Client: My target is an anti-sigma factor antagonist from Sporosarcina: MADIEILDNGILVATLRGELDNHKANRIRTQISASIFTGQVRAVIWNLEGLGFMDSAGIGLILGRMRDLAPTGGETLILNPSTTMEKIFNFSGLGPNIRHCTVDMAIGEIGGVLHEQ

The starting design is a 69-residue minibinder: MTEEEKFFAQIVGVLKEAGYPEKAAIELALDLMEELGIPNSPKIKELYEAYKAGDEERFKKAYEAIFAN

A model of the two together, with the target as the first chain:
């Protein structure tokens, strides 16, 4: 299950809760990709708080949207991954994208970066 | 082992240690490599094709071949 919220400043917050089947993952992929492509979304926060198990659909969703954002210079933050997923993200070169903080703190961090432009 | 085979083995190992069933760990590792653009060695490609085909014996053989000397 996933909850998507797009803020007025172009930050999208995606909260992943439990398993995603491929059908649900594809719908979420399409929604977020469209929002990035149109310029509505310029940064994505992935809230993984309390997610104990992540499947390959969840991994693909995060990495694929990160790739969608790369041409725009948009930022991706990954919040509060489990210890296991943090190891996987670190092996994948995503350590710099990890934060252990609240969603509100992450929004503030990205808001500061976006103002520098 | 090639560098991509080492990466594969590391991911599978971490996931299995965390309690993932072996096939789930393998599936996640393969999808992660695809999303990262890491090229598949011939051994990993064979494993992926066996997985997609649902061929249990081919899959087992391919998986074992990755860890062979």
């Amino acid at each position: 299950m996933a909850d998507i919220e797009i803020l007025d400043n172009g930050i999208l917050v995606a909260t992943l809760r439990g398993e995603l089947d491929n059908h649900k993952a594809n719908r979420i992929r399409t929604q977020i990709s469209a929002s990035i492509f149109t310029g509505q979304v310029r940064a994505v926060i992935w809230n993984l708080e309390g997610l104990g198990f992540m499947d390959s659909a969840g991994i693909g969703l995060i990495l694929g949207r990160m790739r969608d954002l790369a041409p725009t210079g948009g930022e991706t933050l990954i919040l509060n991954p489990s210890t296991t997923m943090e190891k996987i993200f670190n092996f994948s070169g995503l350590g710099p994208n990890i934060r252990h903080c609240t969603v509100d703190m992450a929004i503030g961090e990205i808001g500061g970066v976006l103002h520098e432009q | 082992m090639t560098e991509e085979e080492k990466f594969f083995a590391q991911i599978v190992g971490v996931l299995k240690e965390a309690g993932y069933p072996e096939k789930a760990a393998i599936e996640l590792a393969l999808d992660l490599m695809e999303e990262l653009g890491i090229p598949n060695s011939p051994k990993i490609k064979e494993l992926y094709e066996a997985y997609k085909a649902g061929d249990e014996e081919r899959f087992k053989k391919a998986y074992e071949a990755i860890f062979a000397n």

How does it sit?

Consultant: Its first helix lies against the target's Thr84, Lys87, Ile88 and Phe91, and the following loop reaches Phe53 and Met54. Its second helix covers target residues from Asp55 to Arg67, plus Ser92. These structures and all the binding effects, however plausible, are computed rather than measured.

Client: The first trial puts histidine in place of the binder's Glu35, which touches target Gly60 and Leu63 and makes a salt bridge and backbone hydrogen bond with Arg67.

Consultant: Predicted affinity hardly moves, so the starting design stays. Histidine keeps the packing without the Arg67 bonds, suggesting they add little.

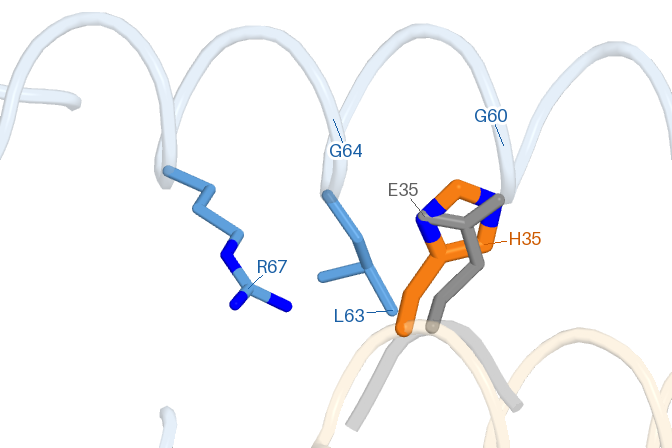
Histidine (orange) in place of Glu35 (gray), with target Gly60, Leu63, Gly64 and Arg67 (blue). Each close-up shows one of several predicted models, with close polar atoms joined by dashes; some don't hold up in repeat predictions, and the text doesn't count them.

Client: What about isoleucine in place of Leu32, which rests on target Ile59?

Consultant: It is predicted to bind more weakly. No reliable pose emerges, but branching near the backbone may fit poorly in these surroundings.

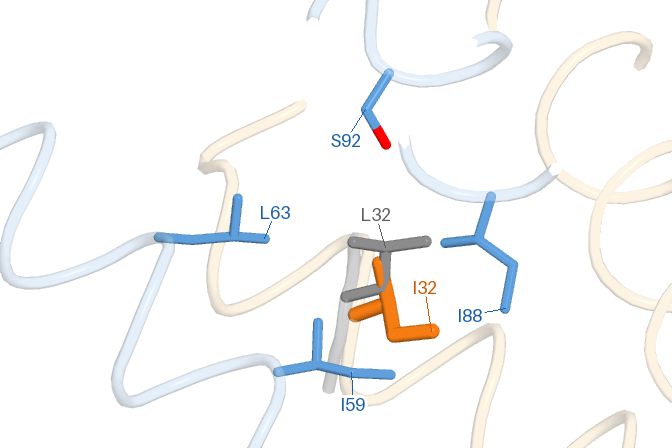
Isoleucine in place of Leu32, with target Ile59, Leu63, Ile88 and Ser92.

Client: And serine in place of that leucine?

Consultant: A large predicted loss, again with an uncertain pose. A small polar residue probably cannot cover this hydrophobic patch.

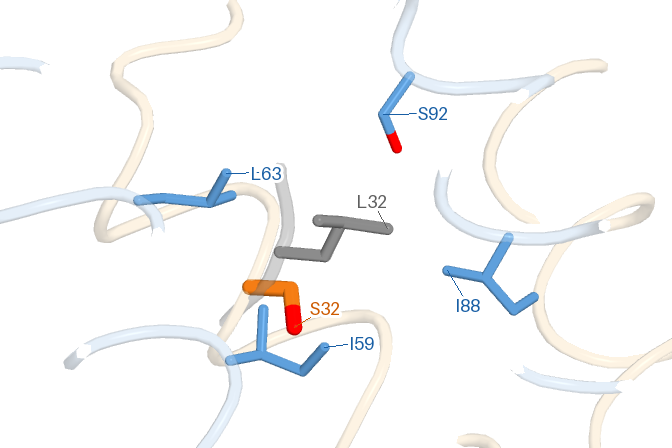
Serine in place of Leu32, overlaid on the earlier pose, with target Ile59 and Leu63.

Client: Valine in place of Asp31, which touches and hydrogen-bonds to target Ser56?

Consultant: It is predicted to bind much more tightly and becomes the best design so far. Valine meets Ser56 without the hydrogen bond. Burying aspartate's charge may have cost more than that bond repaid.

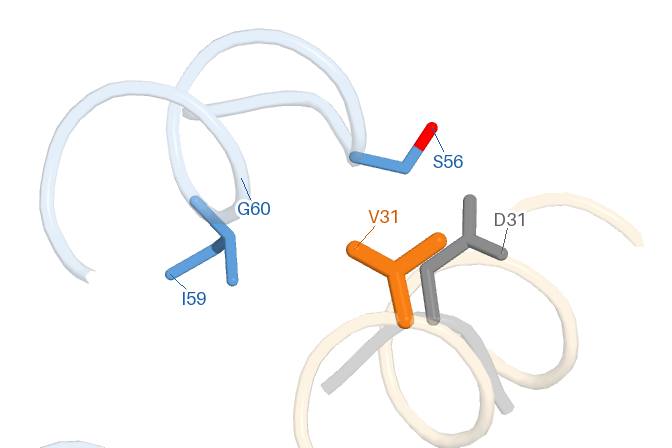
Valine in place of Asp31, with target Ser56, Ile59 and Gly60.

Client: Next come lysine in place of Glu3 and Ala18, glutamine in place of Glu5, and phenylalanine in place of Leu36. The glutamates lack steady contacts; Ala18 touches target Thr84, and Leu36 target Leu63 and Ser92.

Consultant: The calculation strongly disfavors the set and gives no dependable pose. Crowding at 18 or 36 is possible, but no change can be singled out.

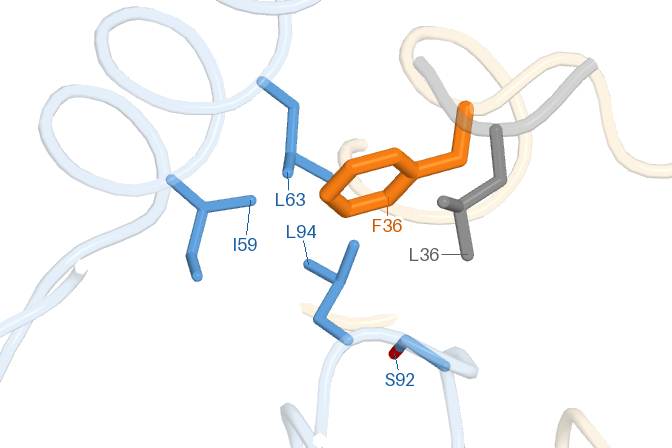
Phenylalanine in place of Leu36, overlaid on the earlier pose, with target Leu63 and Ser92.

Client: Isoleucine in place of Leu28, currently against target Asp55 and Ile59?

Consultant: Predicted binding is about the same, so leucine stays. Isoleucine trades target Ile59 for Ser56, and binder Phe7 leaves target Ser92, apparently at little cost.

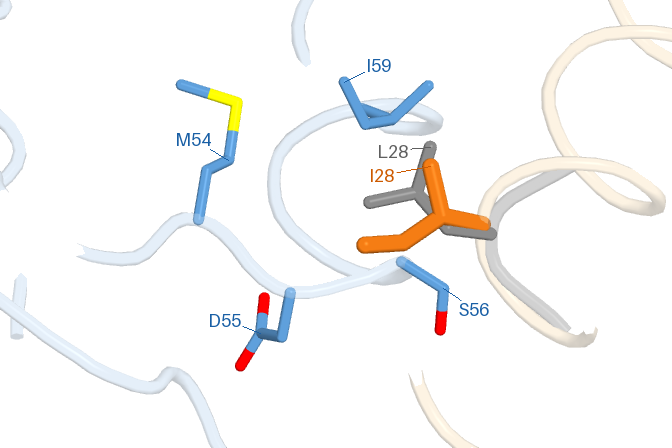
Isoleucine in place of Leu28, with target Asp55, Ser56 and Ile59.

Client: Asparagine in place of Tyr20, the loop residue that lies on target Phe53 and hydrogen-bonds to Met54's backbone?

Consultant: Predicted affinity decreases sharply. The pose is uncertain, but asparagine probably lacks the surface and reach to replace tyrosine's ring and hydroxyl.

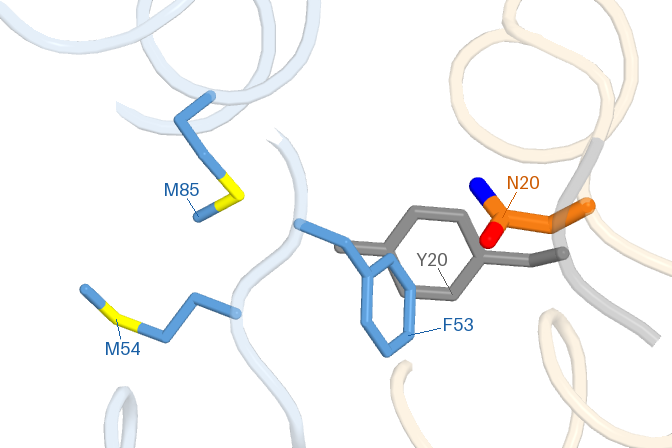
Asparagine in place of Tyr20, with target Phe53, Met54 and Met85.

Client: Lysine in place of Glu35, the salt-bridge partner of target Arg67?

Consultant: The calculation is indifferent, and glutamate stays. Lysine still touches target Gly60 and Leu63. Tolerance of a reversed charge again suggests the bridge is dispensable.

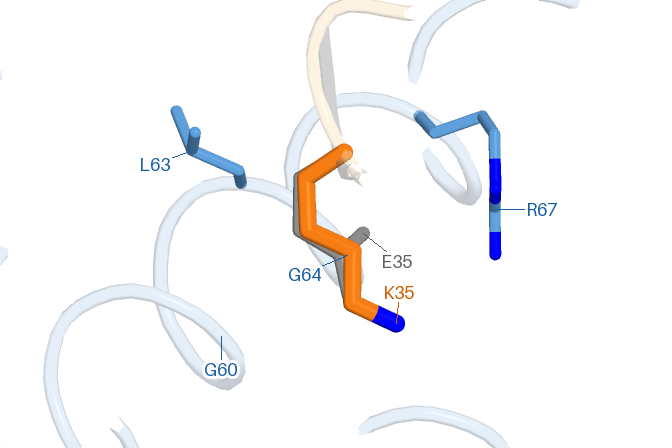
Lysine in place of Glu35, with target Gly60, Leu63 and Arg67.

Client: Alanine in place of Phe7, which reaches from the first helix to target Phe91 and Ser92?

Consultant: That is expected to hurt badly. Alanine makes no lasting contact, and although binder Leu32 picks up Ser92, this seemingly cannot replace the aromatic packing.

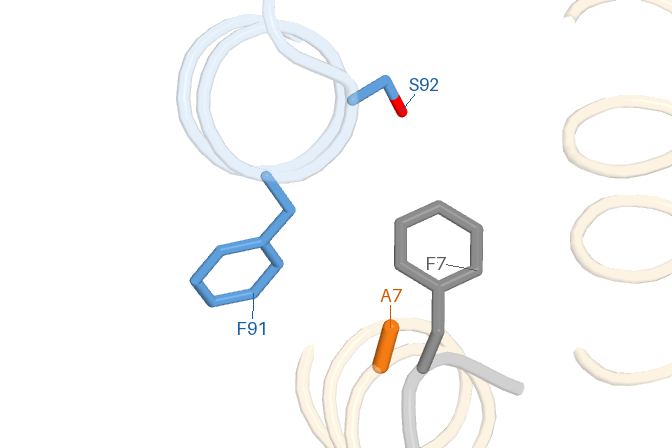
Alanine in place of Phe7, with target Phe91 and Ser92.

Client: Lysine in place of Leu36, which sits against target Leu63 and Ser92?

Consultant: It is predicted to bind far more weakly. Lysine keeps both contacts and adds a hydrogen bond to Ser92's backbone, so contacts alone don't explain it. Partly burying a charge may be the cost.

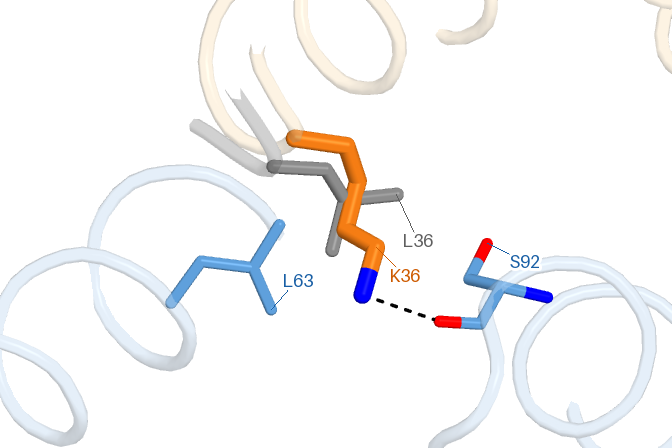
Lysine in place of Leu36, with target Leu63 and Ser92.

Client: Now aspartate in place of Glu22, Val31 and Glu35, with glutamate in place of Pro39. Val31 touches target Ser56, and Glu35 target Gly60, Leu63 and Arg67; the others have no steady partner.

Consultant: A large predicted loss, with no trustworthy pose. Restoring Asp31 plausibly contributes, given the earlier single change there, but the others may too.

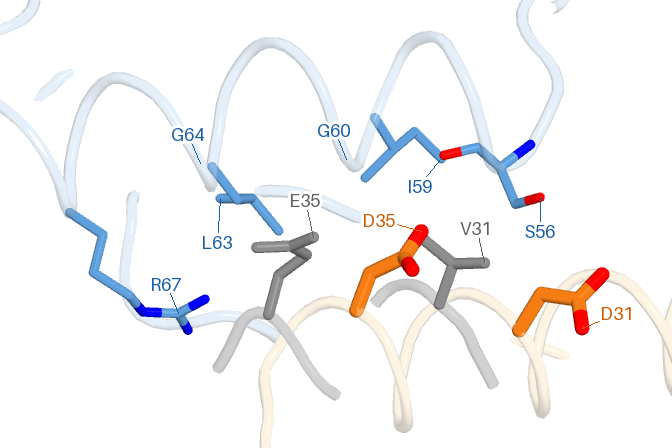
Aspartate in place of Val31 and Glu35, with target Ser56, Ile59, Leu63 and Arg67.

Client: Tyrosine in place of Leu28, beside target Asp55 and Ile59?

Consultant: Predicted affinity decreases. Tyrosine keeps those partners and adds target Met54, Ser56 and Met85, while binder Phe7 loses target Ser92. The bulky ring may shift the binder despite touching more.

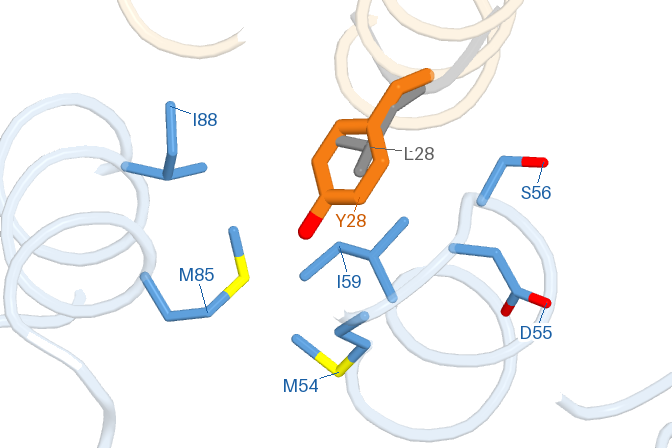
Tyrosine in place of Leu28, with target Met54, Asp55, Ser56, Ile59 and Met85.

Client: What about isoleucine in place of Leu28 and Leu32, histidine in place of Glu35, and leucine in place of Pro39? Both original leucines touch target Ile59, Glu35 pairs with target Arg67, and Pro39 sits in a loop without steady contact.

Consultant: The combination is favored by the calculation and becomes the best design so far. Ile28 meets target Asp55, Ser56, Ile59 and Ile88; Ile32 meets Phe91; His35 meets Leu63 and Ser92; Leu39 stays unengaged. Binder Tyr51 gains a hydrogen bond to target Ser56, and Tyr20 reaches target Thr84, while some first-helix contacts lapse. None of the three changes tried singly gave a predicted gain, so they may repack together, though Leu39 could also matter.

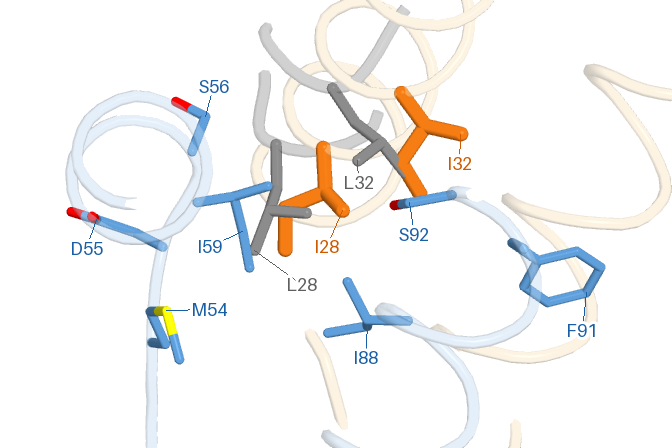
Isoleucine in place of Leu28 and Leu32, with target Ser56, Ile59, Ile88 and Phe91.

Client: Then leucine in place of Ile28, aspartate in place of Val31, glutamine in place of His35, and alanine in place of Ile44? Ile28 and His35 sit as described, Val31 now touches target Ile59, and Ile44, in the third helix, has no steady partner.

Consultant: Together they are expected to hurt greatly. Leu28 meets target Phe53 and Ser56, Asp31 meets Ser56, and Gln35 meets Gly60 and Arg67. Binder Ile11 and Ile32 both leave target Phe91. Asp31 is again a suspect, though not isolated.

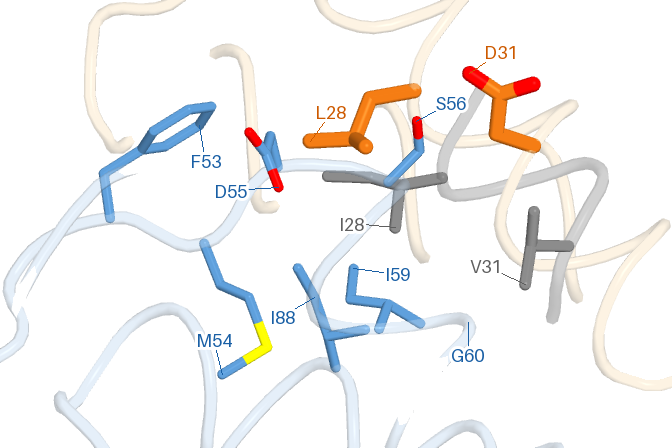
Leucine in place of Ile28 and aspartate in place of Val31, with target Phe53, Ser56 and Ile59.

Client: Phenylalanine in place of Ile11, which touches target Phe91?

Consultant: Predicted affinity decreases steeply. The ring still meets Phe91, but binder Ala18, Ile28 and Ile32 lose target Thr84, Ile88 and Phe91, respectively. Despite new contacts elsewhere, its bulk probably disturbs the fit.

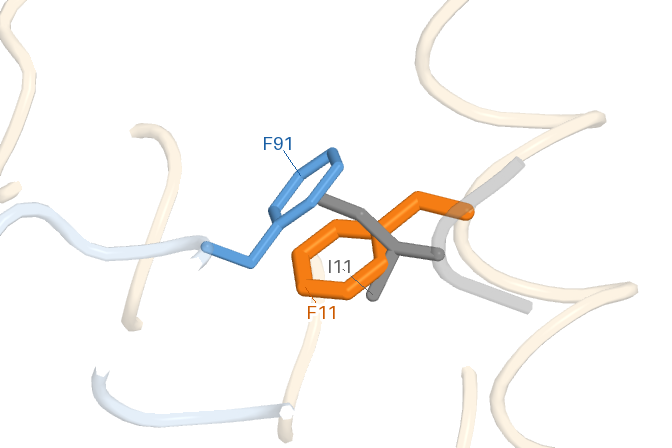
Phenylalanine in place of Ile11, with target Phe91.

Client: Asparagine in place of Glu27, which only grazes target Ser56?

Consultant: Predicted binding is essentially unchanged, so glutamate stays. Asparagine is just as peripheral, which likely explains it.

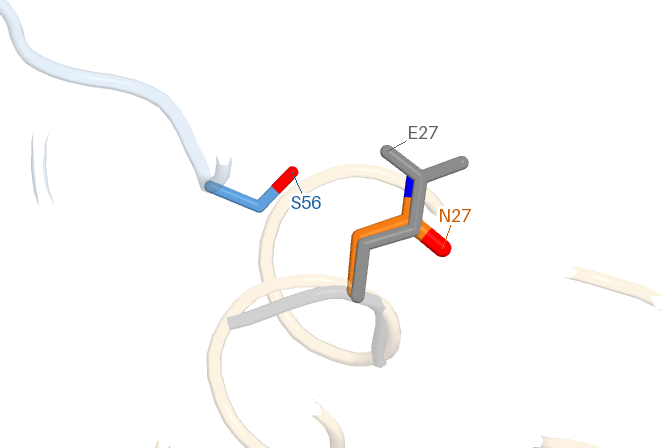
Asparagine in place of Glu27, with target Ser56.

Client: And alanine in place of Val14 and Leu36, with arginine in place of Glu27 and Glu34? Val14 rests on target Phe91. Leu36 just brushes target Phe91 and Ser92, as Glu27 does Ser56 and Glu34 does Arg67.

Consultant: This set is disfavored by the calculation. Ala14 keeps Phe91, Ala36 loses contact, Arg27 stays marginal, and binder His35 and Tyr51 lose target Ser92 and Ser56, respectively. Arg34 lies near target Arg67, so repulsion or thinner packing could contribute.

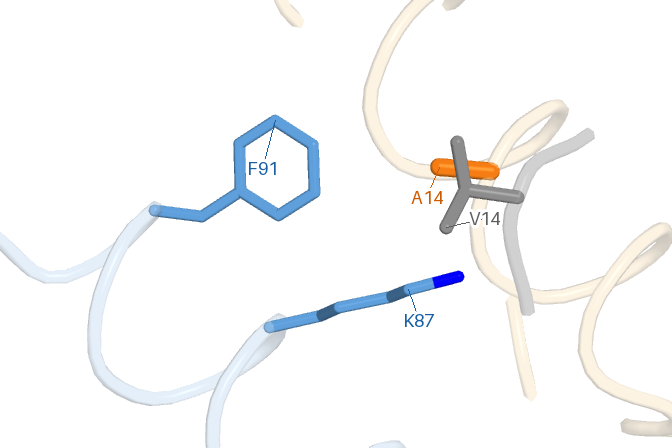
Alanine in place of Val14, with target Lys87 and Phe91.

Client: Which design comes out best overall?

Consultant: The one carrying Ile28, Val31, Ile32, His35 and Leu39, predicted to bind much more tightly than the start: MTEEEKFFAQIVGVLKEAGYPEKAAIEIALVIMEHLGILNSPKIKELYEAYKAGDEERFKKAYEAIFAN

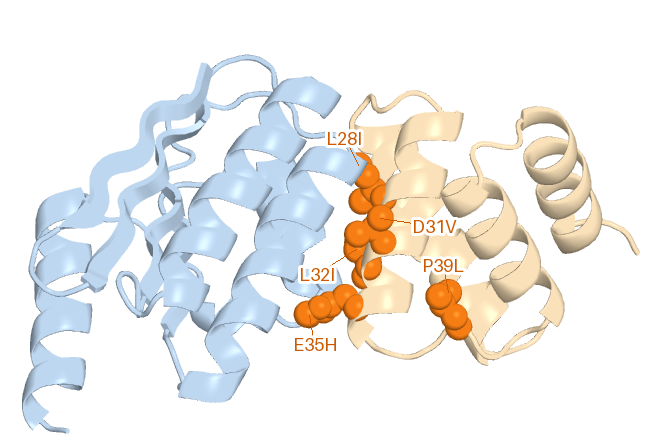
The final complex, with the target pale blue, the binder pale orange and changed side chains as orange spheres.

Client: So what does this target want?

Consultant: The predictions favor closely fitted hydrophobic cover over its Ile59, Ile88 and Phe91. On the binder, that means aromatic Phe7 against target Phe91, Tyr20 reaching target Phe53 and the Met54 backbone, and medium-sized aliphatic side chains at 11, 28, 32 and 36. Valine at 31 gives the clearest predicted gain, while isoleucine at 32 is favored only in combination. Binder position 35 tolerates either charge, and 27 can lose its charge. Avoid aspartate at 31, lysine at 36, bulky rings at 11 or 28, and small replacements at 7, 20 or 32.